# Shaping a nanobody against an immunity protein 35 domain

The binder covers a largely hydrophobic surface near the C-terminus of its target, an immunity protein 35 domain-containing protein from Chitinophagaceae. A helix rich in aromatic side chains forms most of this surface, bordered by a strand and a positively charged loop.

Target sequence: MLNFEQAKVIALSKLKEIENEAKIRLAFFENDTLSFDYGWVFFYQSEEFVKTGDTQNMIGGNAPILIDKYDGNIYLTGTRKDIKEYVKIYSEFKKTWLS

Starting nanobody: QVQLVESGGGLVQAGGSLRLSCTASGRTSSLYVMAWFRQAPGKERDRVSAIQLEIGVRWYHDSVKGRFTISRDNAKNTVYLQMNSLKPEDTAVYYCAAAEDHLGPEPSETDYWGQGTQVTVSS

A model of the two together, with the target as the first chain:
């Protein structure tokens, strides 16, 4: 089972992959990380937006990164629903099929 | 309404591999989960693997972990089951299943079934 620091390392590696594909510097909102029964959700935006709050630097398609604490798997959630809905979808699937 | 069509079953020697496919047609945008079940002779239909279609979270029965891999191609509305290192006890009819909101572990909780494809693993 992962601890938070291990999960953050995995999430950062994924963020760097996204950064390289998009050719835009990205950063986590470090104080906004969501913890739940099956892991963590990491929120990100362009580095400039995270630093400055200037909405001209906001990017779309920045699906929060979900890391499962038990198996270390990475999931990109989405931007079309509130994050609590994605966490509910994930948690209900894991609870239903793990029992 | 949704129809499910399986393919890829057959006869294979122990240690071999097969790849099953399940293609969904009809009102597929409402599907929440797709799964594989199997039924060996004289036994109840049992769950093998599942995938949640929005996020892609996967589940495997312990008897197949490390040997079977579920995957999806959303563009083709198709789910695959890659079966490696097959054993005689994997012999069964494999059924594709789908549900629109919640698909539990029981067959009675499934909205749609395929017709099944036979997998036979010989020694």

All structures here are computed, and each change in binding reflects how a predictive model rates the interface, not a measurement. Numbering runs sequentially along each chain rather than following an antibody scheme. Residues cited between 71 and 98 belong to the target, and all others to the binder.

At the start, the binder relies mainly on its second complementarity-determining region (CDR2). This segment lies against Tyr86, Ile89, Tyr90, Phe93 and Trp97 of the target's helix, Tyr75 of the strand and Lys81 of the loop. Each variant is built on and compared with the working design, the best so far, beginning with the starting nanobody.

## Alanine 50 to glycine, glutamine 52 to arginine, arginine 58 to glutamine

In CDR2, Ala50 rests against the target's Phe93 and Trp97, Gln52 meets Ile89 and Phe93, and Arg58 grazes Tyr75 and Phe93. The variant scores far below the working design and has no reliable placement. Removing a methyl group and bringing charge to a hydrophobic patch may both contribute.

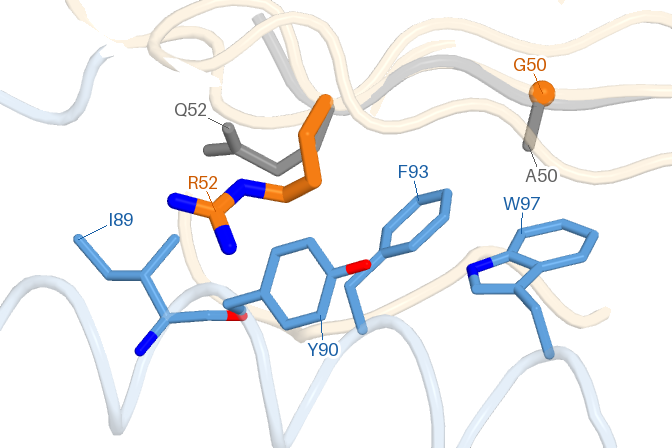
Arginine 52 and glycine 50, overlaid on the earlier pose near target Ile89, Phe93 and Trp97, with old side chains gray, new ones orange and target residues blue. Throughout, dashed lines are the polar contacts of just the one model drawn; the description keeps to bonds found in a majority of the models.

## Glutamine 52 to methionine, valine 57 to phenylalanine, tryptophan 59 to tyrosine

Gln52 touches the target's Ile89 and Phe93, while Val57 sits among Tyr75, Tyr90 and Phe93. Trp59 covers Phe93 and Trp97, hydrogen bonding to the latter's backbone. These substitutions are predicted to impair binding. Met52 adds Tyr90, but Phe57 leaves it for Lys94 and Leu98, and Tyr59 lacks the hydrogen bond. The new packing apparently cannot repay those losses.

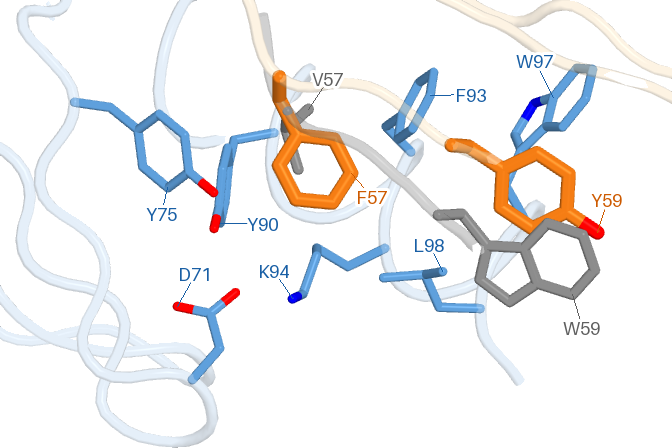
Phenylalanine 57 and tyrosine 59 beside target Tyr75, Phe93, Lys94, Trp97 and Leu98.

## Tyrosine 32 to leucine, arginine 58 to lysine, histidine 102 to tyrosine

Tyr32 in CDR1 brushes the target's helix, Arg58 skims Tyr75 and Phe93, and His102 in CDR3 has no consistent partner. This combination scores below the working design. Tyr102 reaches Ile89 and Glu92, but Leu32 disengages and Lys58 stays marginal. The binder's Glu54 also loses its salt bridge to Lys81, which may outweigh the added packing.

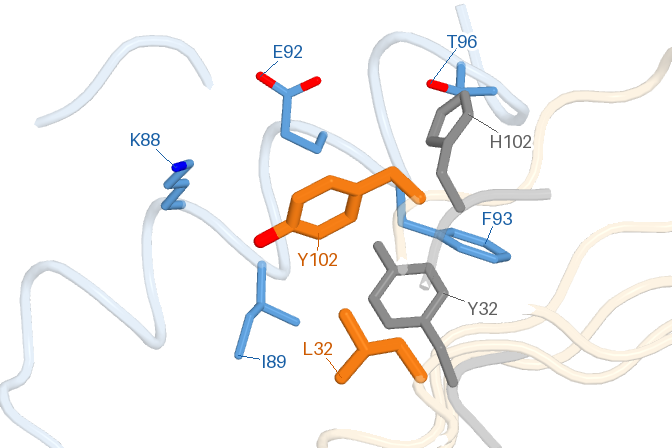
Tyrosine 102 and leucine 32 with target Ile89, Glu92 and Phe93.

## Alanine 50 to threonine, glycine 56 to arginine, proline 105 to tyrosine

Ala50 abuts the target's Phe93 and Trp97, whereas Gly56 only grazes Tyr75 and Pro105 only grazes Thr96. Predicted binding is severely impaired, and no dependable pose emerges. Branched, polar threonine may fit poorly against the rings, though either of the other large replacements could interfere.

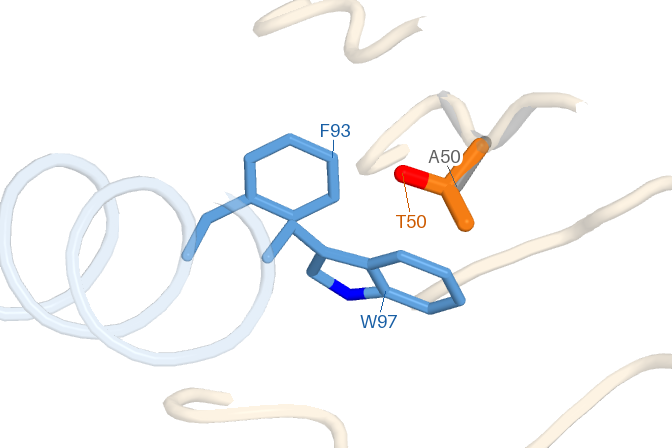
Threonine 50 overlaid on the earlier pose beside target Phe93 and Trp97.

## Isoleucine 55 to threonine, histidine 102 to asparagine, leucine 103 to arginine

Ile55 nestles among the target's Tyr75, Tyr86, Ile89 and Tyr90. His102 is unengaged, and Leu103 meets Trp97 through packing and a backbone hydrogen bond. The result scores well below the working design, with its position uncertain. Making both hydrophobic contact residues polar is a plausible cause.

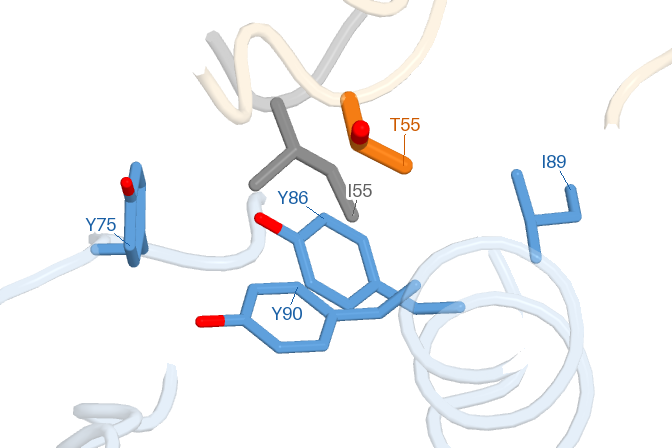
Threonine 55 with target Tyr75, Tyr86, Ile89 and Tyr90.

## Isoleucine 55 to leucine, valine 57 to phenylalanine, arginine 58 to phenylalanine

Ile55 and Val57 share the target's Tyr75 and Tyr90, with Arg58 at the fringe. The changes are predicted to impair binding greatly. Both phenylalanines reach Tyr75, but Leu55 keeps only Tyr86 and Ile89, and Leu103 loses its hydrogen bond. Shape seems to matter here as well as hydrophobicity.

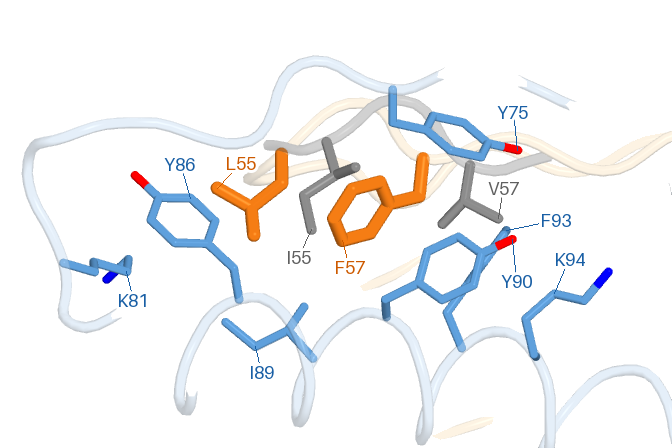
Phenylalanine 57 and leucine 55 among target Tyr75, Tyr86, Ile89, Tyr90 and Phe93.

## Tyrosine 32 to glutamate, isoleucine 51 to valine, leucine 103 to isoleucine

Tyr32 and Ile51 lightly touch the target's helix, and Leu103 lies against Trp97. The variant scores above the working design and replaces it, carrying all three substitutions forward. Glu32 has no lasting contact, Val51 grazes Phe93, and Ile103 still meets Trp97 but without the backbone hydrogen bond. These contacts do not explain the gain.

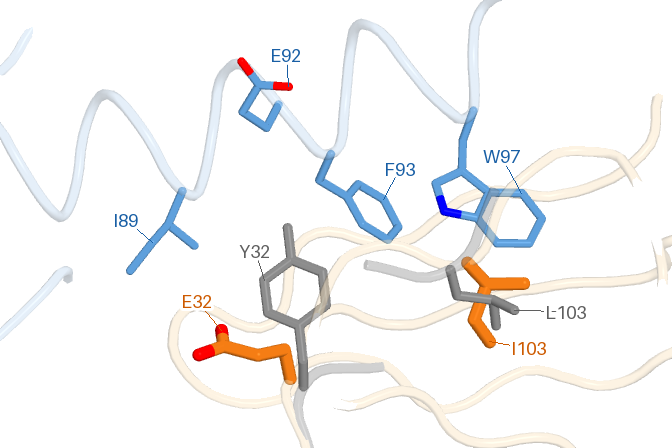
Isoleucine 103 and glutamate 32 with target Ile89, Glu92, Phe93 and Trp97.

## Alanine 50 to isoleucine, valine 57 to phenylalanine, arginine 58 to methionine

Ala50 faces the target's Phe93 and Trp97, Val57 contacts Tyr75, Tyr90 and Phe93, and Arg58 is peripheral. A large loss of binding is predicted. Ile50 keeps alanine's partners, Phe57 adds Ile89, and the Met58 backbone bonds to Tyr75. However, Ile55 loses Tyr75 and Tyr90, suggesting that nearby bulk displaces it.

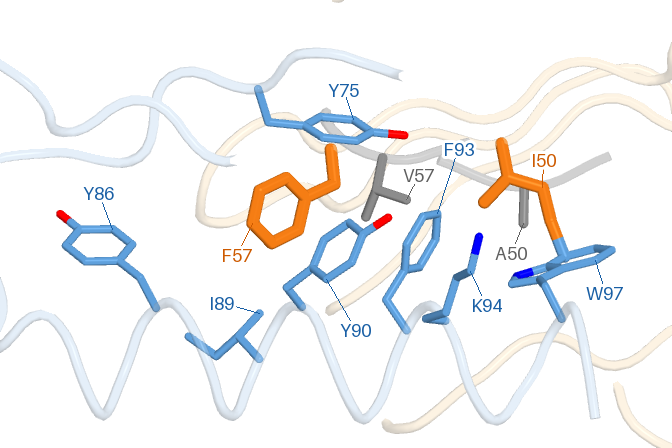
Phenylalanine 57 and isoleucine 50 against target Tyr75, Tyr90, Phe93 and Trp97.

## Alanine 50 to tyrosine, valine 57 to threonine, tryptophan 59 to phenylalanine

All three original residues touch the target's Phe93, and Trp59 bonds to the Trp97 backbone. Scoring far below the working design, this variant cannot be placed with confidence. Tyrosine may crowd position 50, threonine brings a hydroxyl among aromatic rings, and phenylalanine lacks tryptophan's hydrogen bond donor.

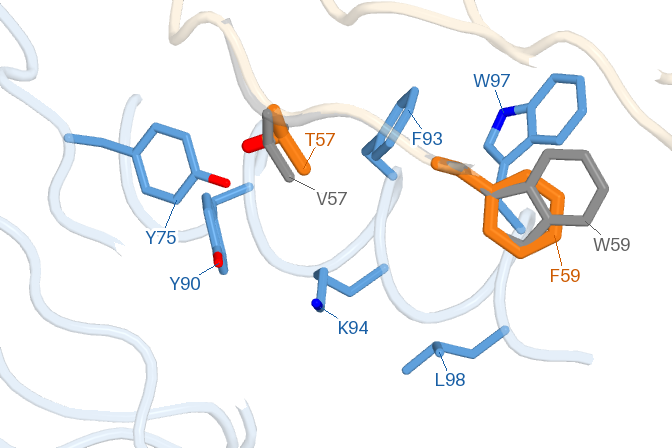
Phenylalanine 59 and threonine 57 overlaid on the earlier pose near target Tyr75, Tyr90, Phe93 and Trp97.

## Valine 51 to isoleucine, glutamate 54 to valine

Val51 skims the target's Phe93, while Glu54 rests on Tyr86 and forms a salt bridge with Lys81. The pair is predicted to impair binding. Ile51 remains marginal, and Val54 touches Tyr86 and Ile89. The missing charge pair is a likely cause, although reversing the substitution at 51 could also matter.

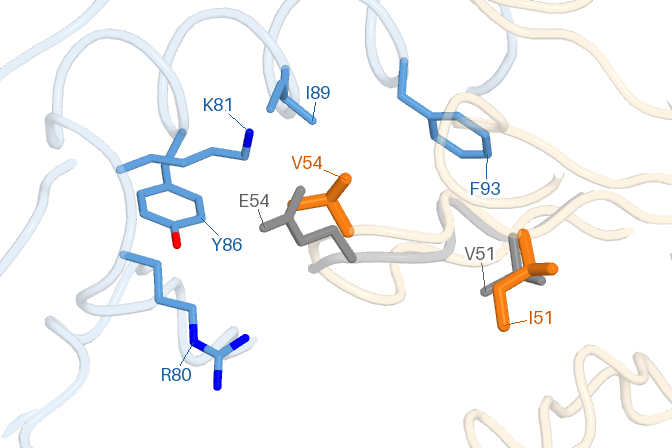
Valine 54 and isoleucine 51 with target Lys81, Tyr86, Ile89 and Phe93.

## Valine 57 to proline, proline 105 to alanine

Val57 sits among the target's Tyr75, Tyr90 and Phe93, and Pro105 now has no regular partner. Binding is predicted to improve, and both substitutions enter the working design. Pro57 retains valine's contacts, while Ala105 reaches Trp97. Proline may steady CDR2 without adding bulk, and alanine may let CDR3 settle closer, but their contributions cannot be separated.

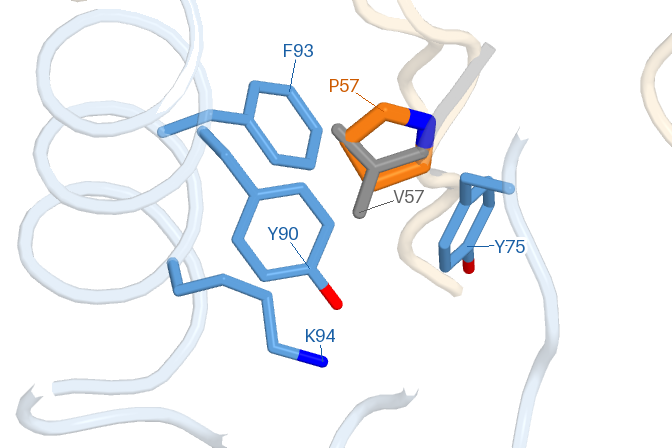
Proline 57 beside target Tyr75, Tyr90 and Phe93.

## Glutamate 32 to tyrosine, alanine 35 to valine, valine 51 to isoleucine

In CDR1, Glu32 is unengaged and Ala35 touches the target's Trp97, while Val51 in CDR2 grazes Phe93. This set scores far below the working design. With no trustworthy pose, there are no contacts to explain the drop or single out a substitution.

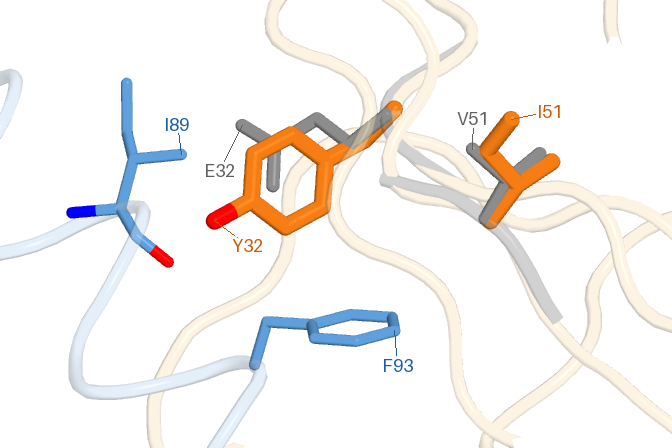
Tyrosine 32 and isoleucine 51 overlaid on the earlier pose near target Ile89 and Phe93.

## Glutamine 52 to glutamate, proline 57 to leucine, histidine 102 to phenylalanine

Gln52 meets the target's Ile89 and Phe93, Pro57 lies among Tyr75, Tyr90 and Phe93, and His102 now touches Glu92. The substitutions are predicted to impair binding sharply. Each position keeps its partners and Phe102 adds Ile89, but the Lys81 salt bridge breaks and Ile55 leaves Tyr75. Those losses, with a charge against hydrophobic residues, may be responsible.

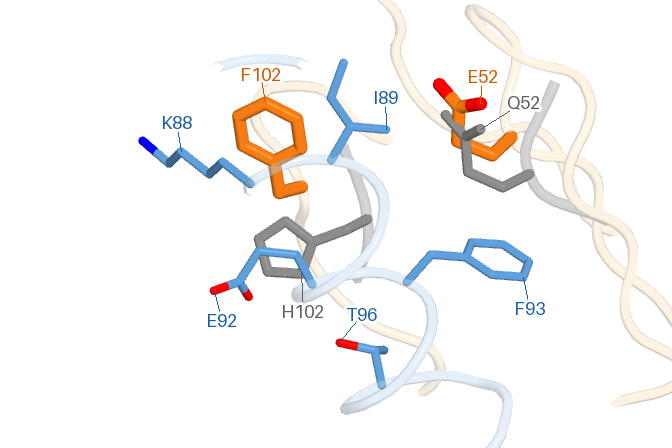
Phenylalanine 102 and glutamate 52 beside target Ile89, Glu92 and Phe93.

## Isoleucine 55 to asparagine, arginine 58 to lysine

Ile55 occupies the target's cluster of Tyr75, Tyr86, Ile89 and Tyr90, while Arg58 makes only glancing contacts. The variant falls far below the working design. The binder shifts, leaving Asn55 brushing Tyr75 and Leu76, and Glu32 takes over Lys81 from Glu54. Because Lys58 stays peripheral, loss of the hydrophobic anchor at 55 is the likelier cause.

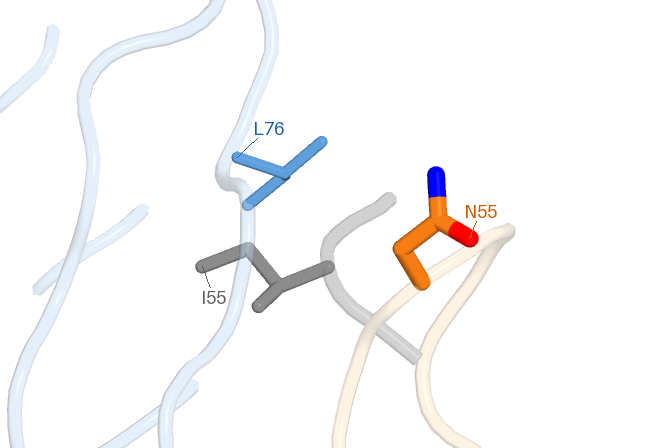
Asparagine 55 near target Leu76, with the old binder overlaid on the new pose.

## Isoleucine 55 to valine, glycine 56 to alanine, arginine 58 to leucine

Ile55 bridges the target's strand and helix, and Gly56 and Arg58 skim Tyr75. Predicted binding is greatly impaired. Val55 holds only Tyr75, while Ala56 and Leu58 add little. Although just one carbon smaller, valine may be too short to span the site.

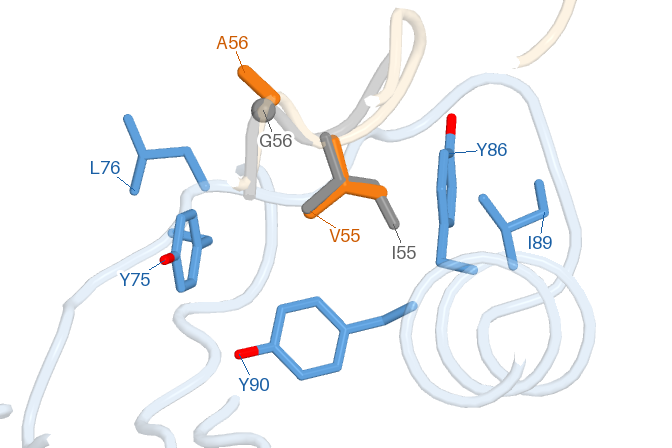
Valine 55 and alanine 56 with target Tyr75, Tyr86, Ile89 and Tyr90.

## Alanine 50 to serine, glutamate 54 to leucine, glycine 56 to valine

Ala50 contacts the target's Phe93 and Trp97, Glu54 now pairs with both Arg80 and Lys81, and Gly56 brushes Tyr75. This variant scores far below the working design and finds no convincing pose. Leucine cannot form salt bridges, serine adds polarity beside the rings, and valine may strain a turn that glycine allows.

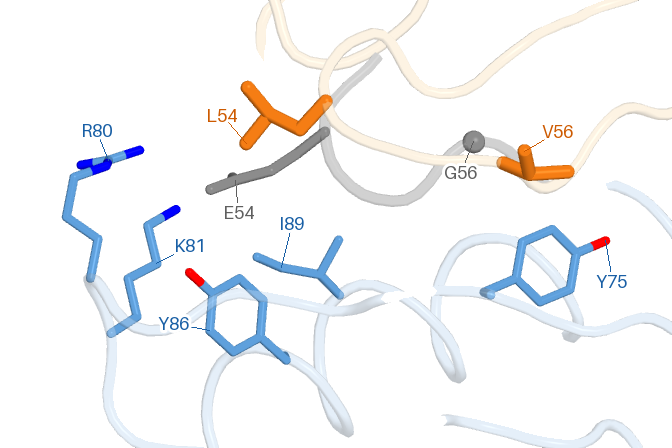
Leucine 54 and valine 56 overlaid on the earlier pose near target Tyr75, Arg80, Lys81 and Tyr86.

## Isoleucine 55 to valine, arginine 58 to proline, glycine 104 to arginine

Ile55 fills the target's tyrosine cluster, Arg58 skirts Tyr75 and Phe93, and Gly104 grazes Trp97. Together the changes are predicted to impair binding severely, leaving the pose unresolved. A shortened anchor, a backbone distorted by proline or crowding near Trp97 could each contribute.

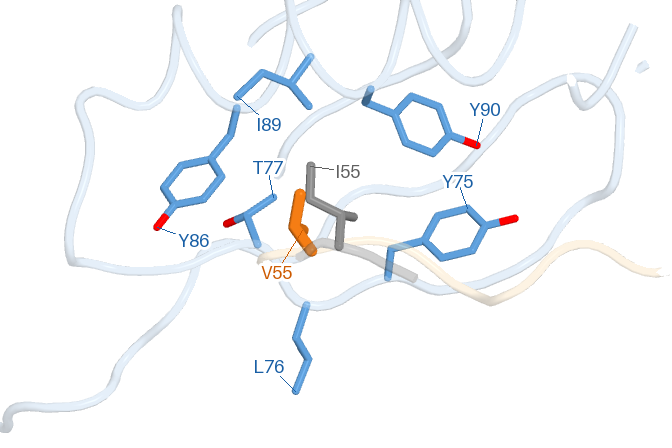
Valine 55 with target Tyr75, Tyr86, Ile89 and Tyr90.

## Glutamine 52 to glutamate, proline 57 to isoleucine, alanine 105 to tyrosine

Gln52 and Pro57 both lie against the target's Phe93, and Ala105 touches Trp97. The combination scores far below the working design. Glu52 keeps glutamine's partners and Ile57 adds Ile89, but Tyr105 gives up Trp97 and merely brushes Thr96. That loss and the cost of burying a carboxylate are plausible reasons.

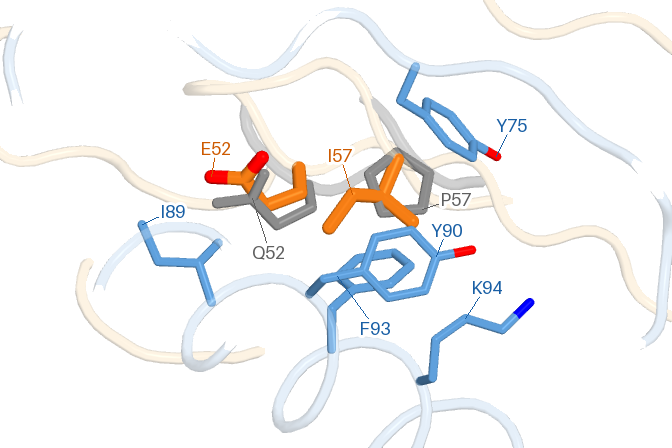
Isoleucine 57 and glutamate 52 beside target Tyr75, Ile89, Tyr90 and Phe93.

## Glutamate 32 to tyrosine, alanine 35 to valine, isoleucine 103 to leucine

Glu32 lacks a stable partner, Ala35 meets the target's Trp97, and Ile103 now only skims Thr96. These substitutions are predicted to improve binding, and all are kept. Tyr32 lies against Ile89 and Phe93 and hydrogen bonds to their backbone, Val35 contacts Trp97, and Leu103 makes no persistent contact.

The tyrosine's engagement probably helps, but it seems to depend on context. The same substitutions at 32 and 35 scored far below the same working design when accompanied by valine 51 to isoleucine instead.

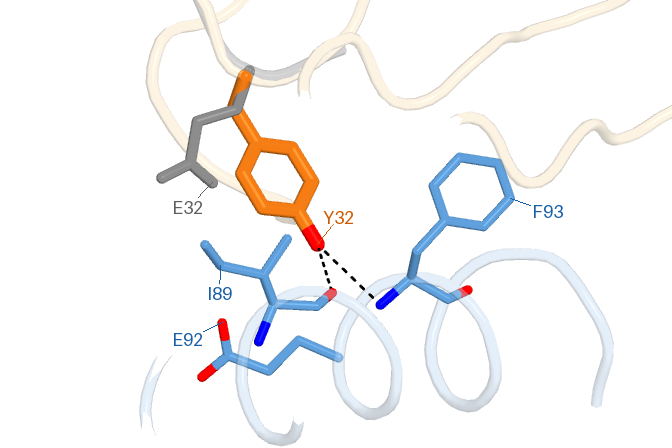
Tyrosine 32 beside target Ile89, Glu92 and Phe93.

## The resulting design

This last variant is the best overall, scoring far above the starting nanobody with a confidently predicted interface.

Final sequence: QVQLVESGGGLVQAGGSLRLSCTASGRTSSLYVMVWFRQAPGKERDRVSAVQLEIGPRWYHDSVKGRFTISRDNAKNTVYLQMNSLKPEDTAVYYCAAAEDHLGAEPSETDYWGQGTQVTVSS

Its net substitutions are alanine 35 to valine, isoleucine 51 to valine, valine 57 to proline and proline 105 to alanine. Positions 32 and 103 have returned to their original residues.

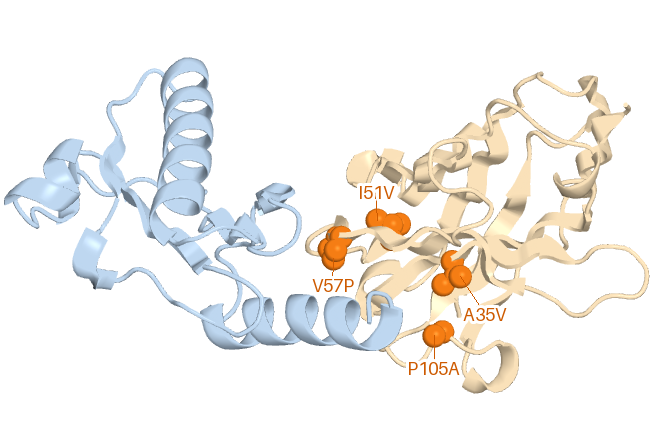
The final complex, with the target pale blue, the binder pale orange and side chains that differ from the start as orange spheres.

## What this target wants from a binder

The predictions favor closely fitted hydrophobic packing with polar contacts at the edges. Since substitutions are made in groups, preferences at single positions remain inferences.

The target's Phe93 and Trp97 are best surrounded by compact binder residues, namely Val33, Val35, Ala50 and Ala105, together with Trp59, which also bonds to the target's backbone. Between strand and helix, the favored pairing is isoleucine at 55 and a compact proline at 57. Neutral Gln52 and aromatic Tyr32 cover the target's Ile89 and Phe93, with valine preferred at 51 despite its slight contact. At the rim, the binder's Glu54 pairs with Lys81, and His102 hydrogen bonds to Glu92.

The predictions disfavor replacing Ala50 or Ile55, even conservatively, as well as placing charge at 52, removing it at 54, enlarging 57 or giving up Trp59. Larger side chains often add contacts yet appear in variants that score lower, so the favored course is to preserve the fit of CDR2 while bringing CDR1 and CDR3 against the helix.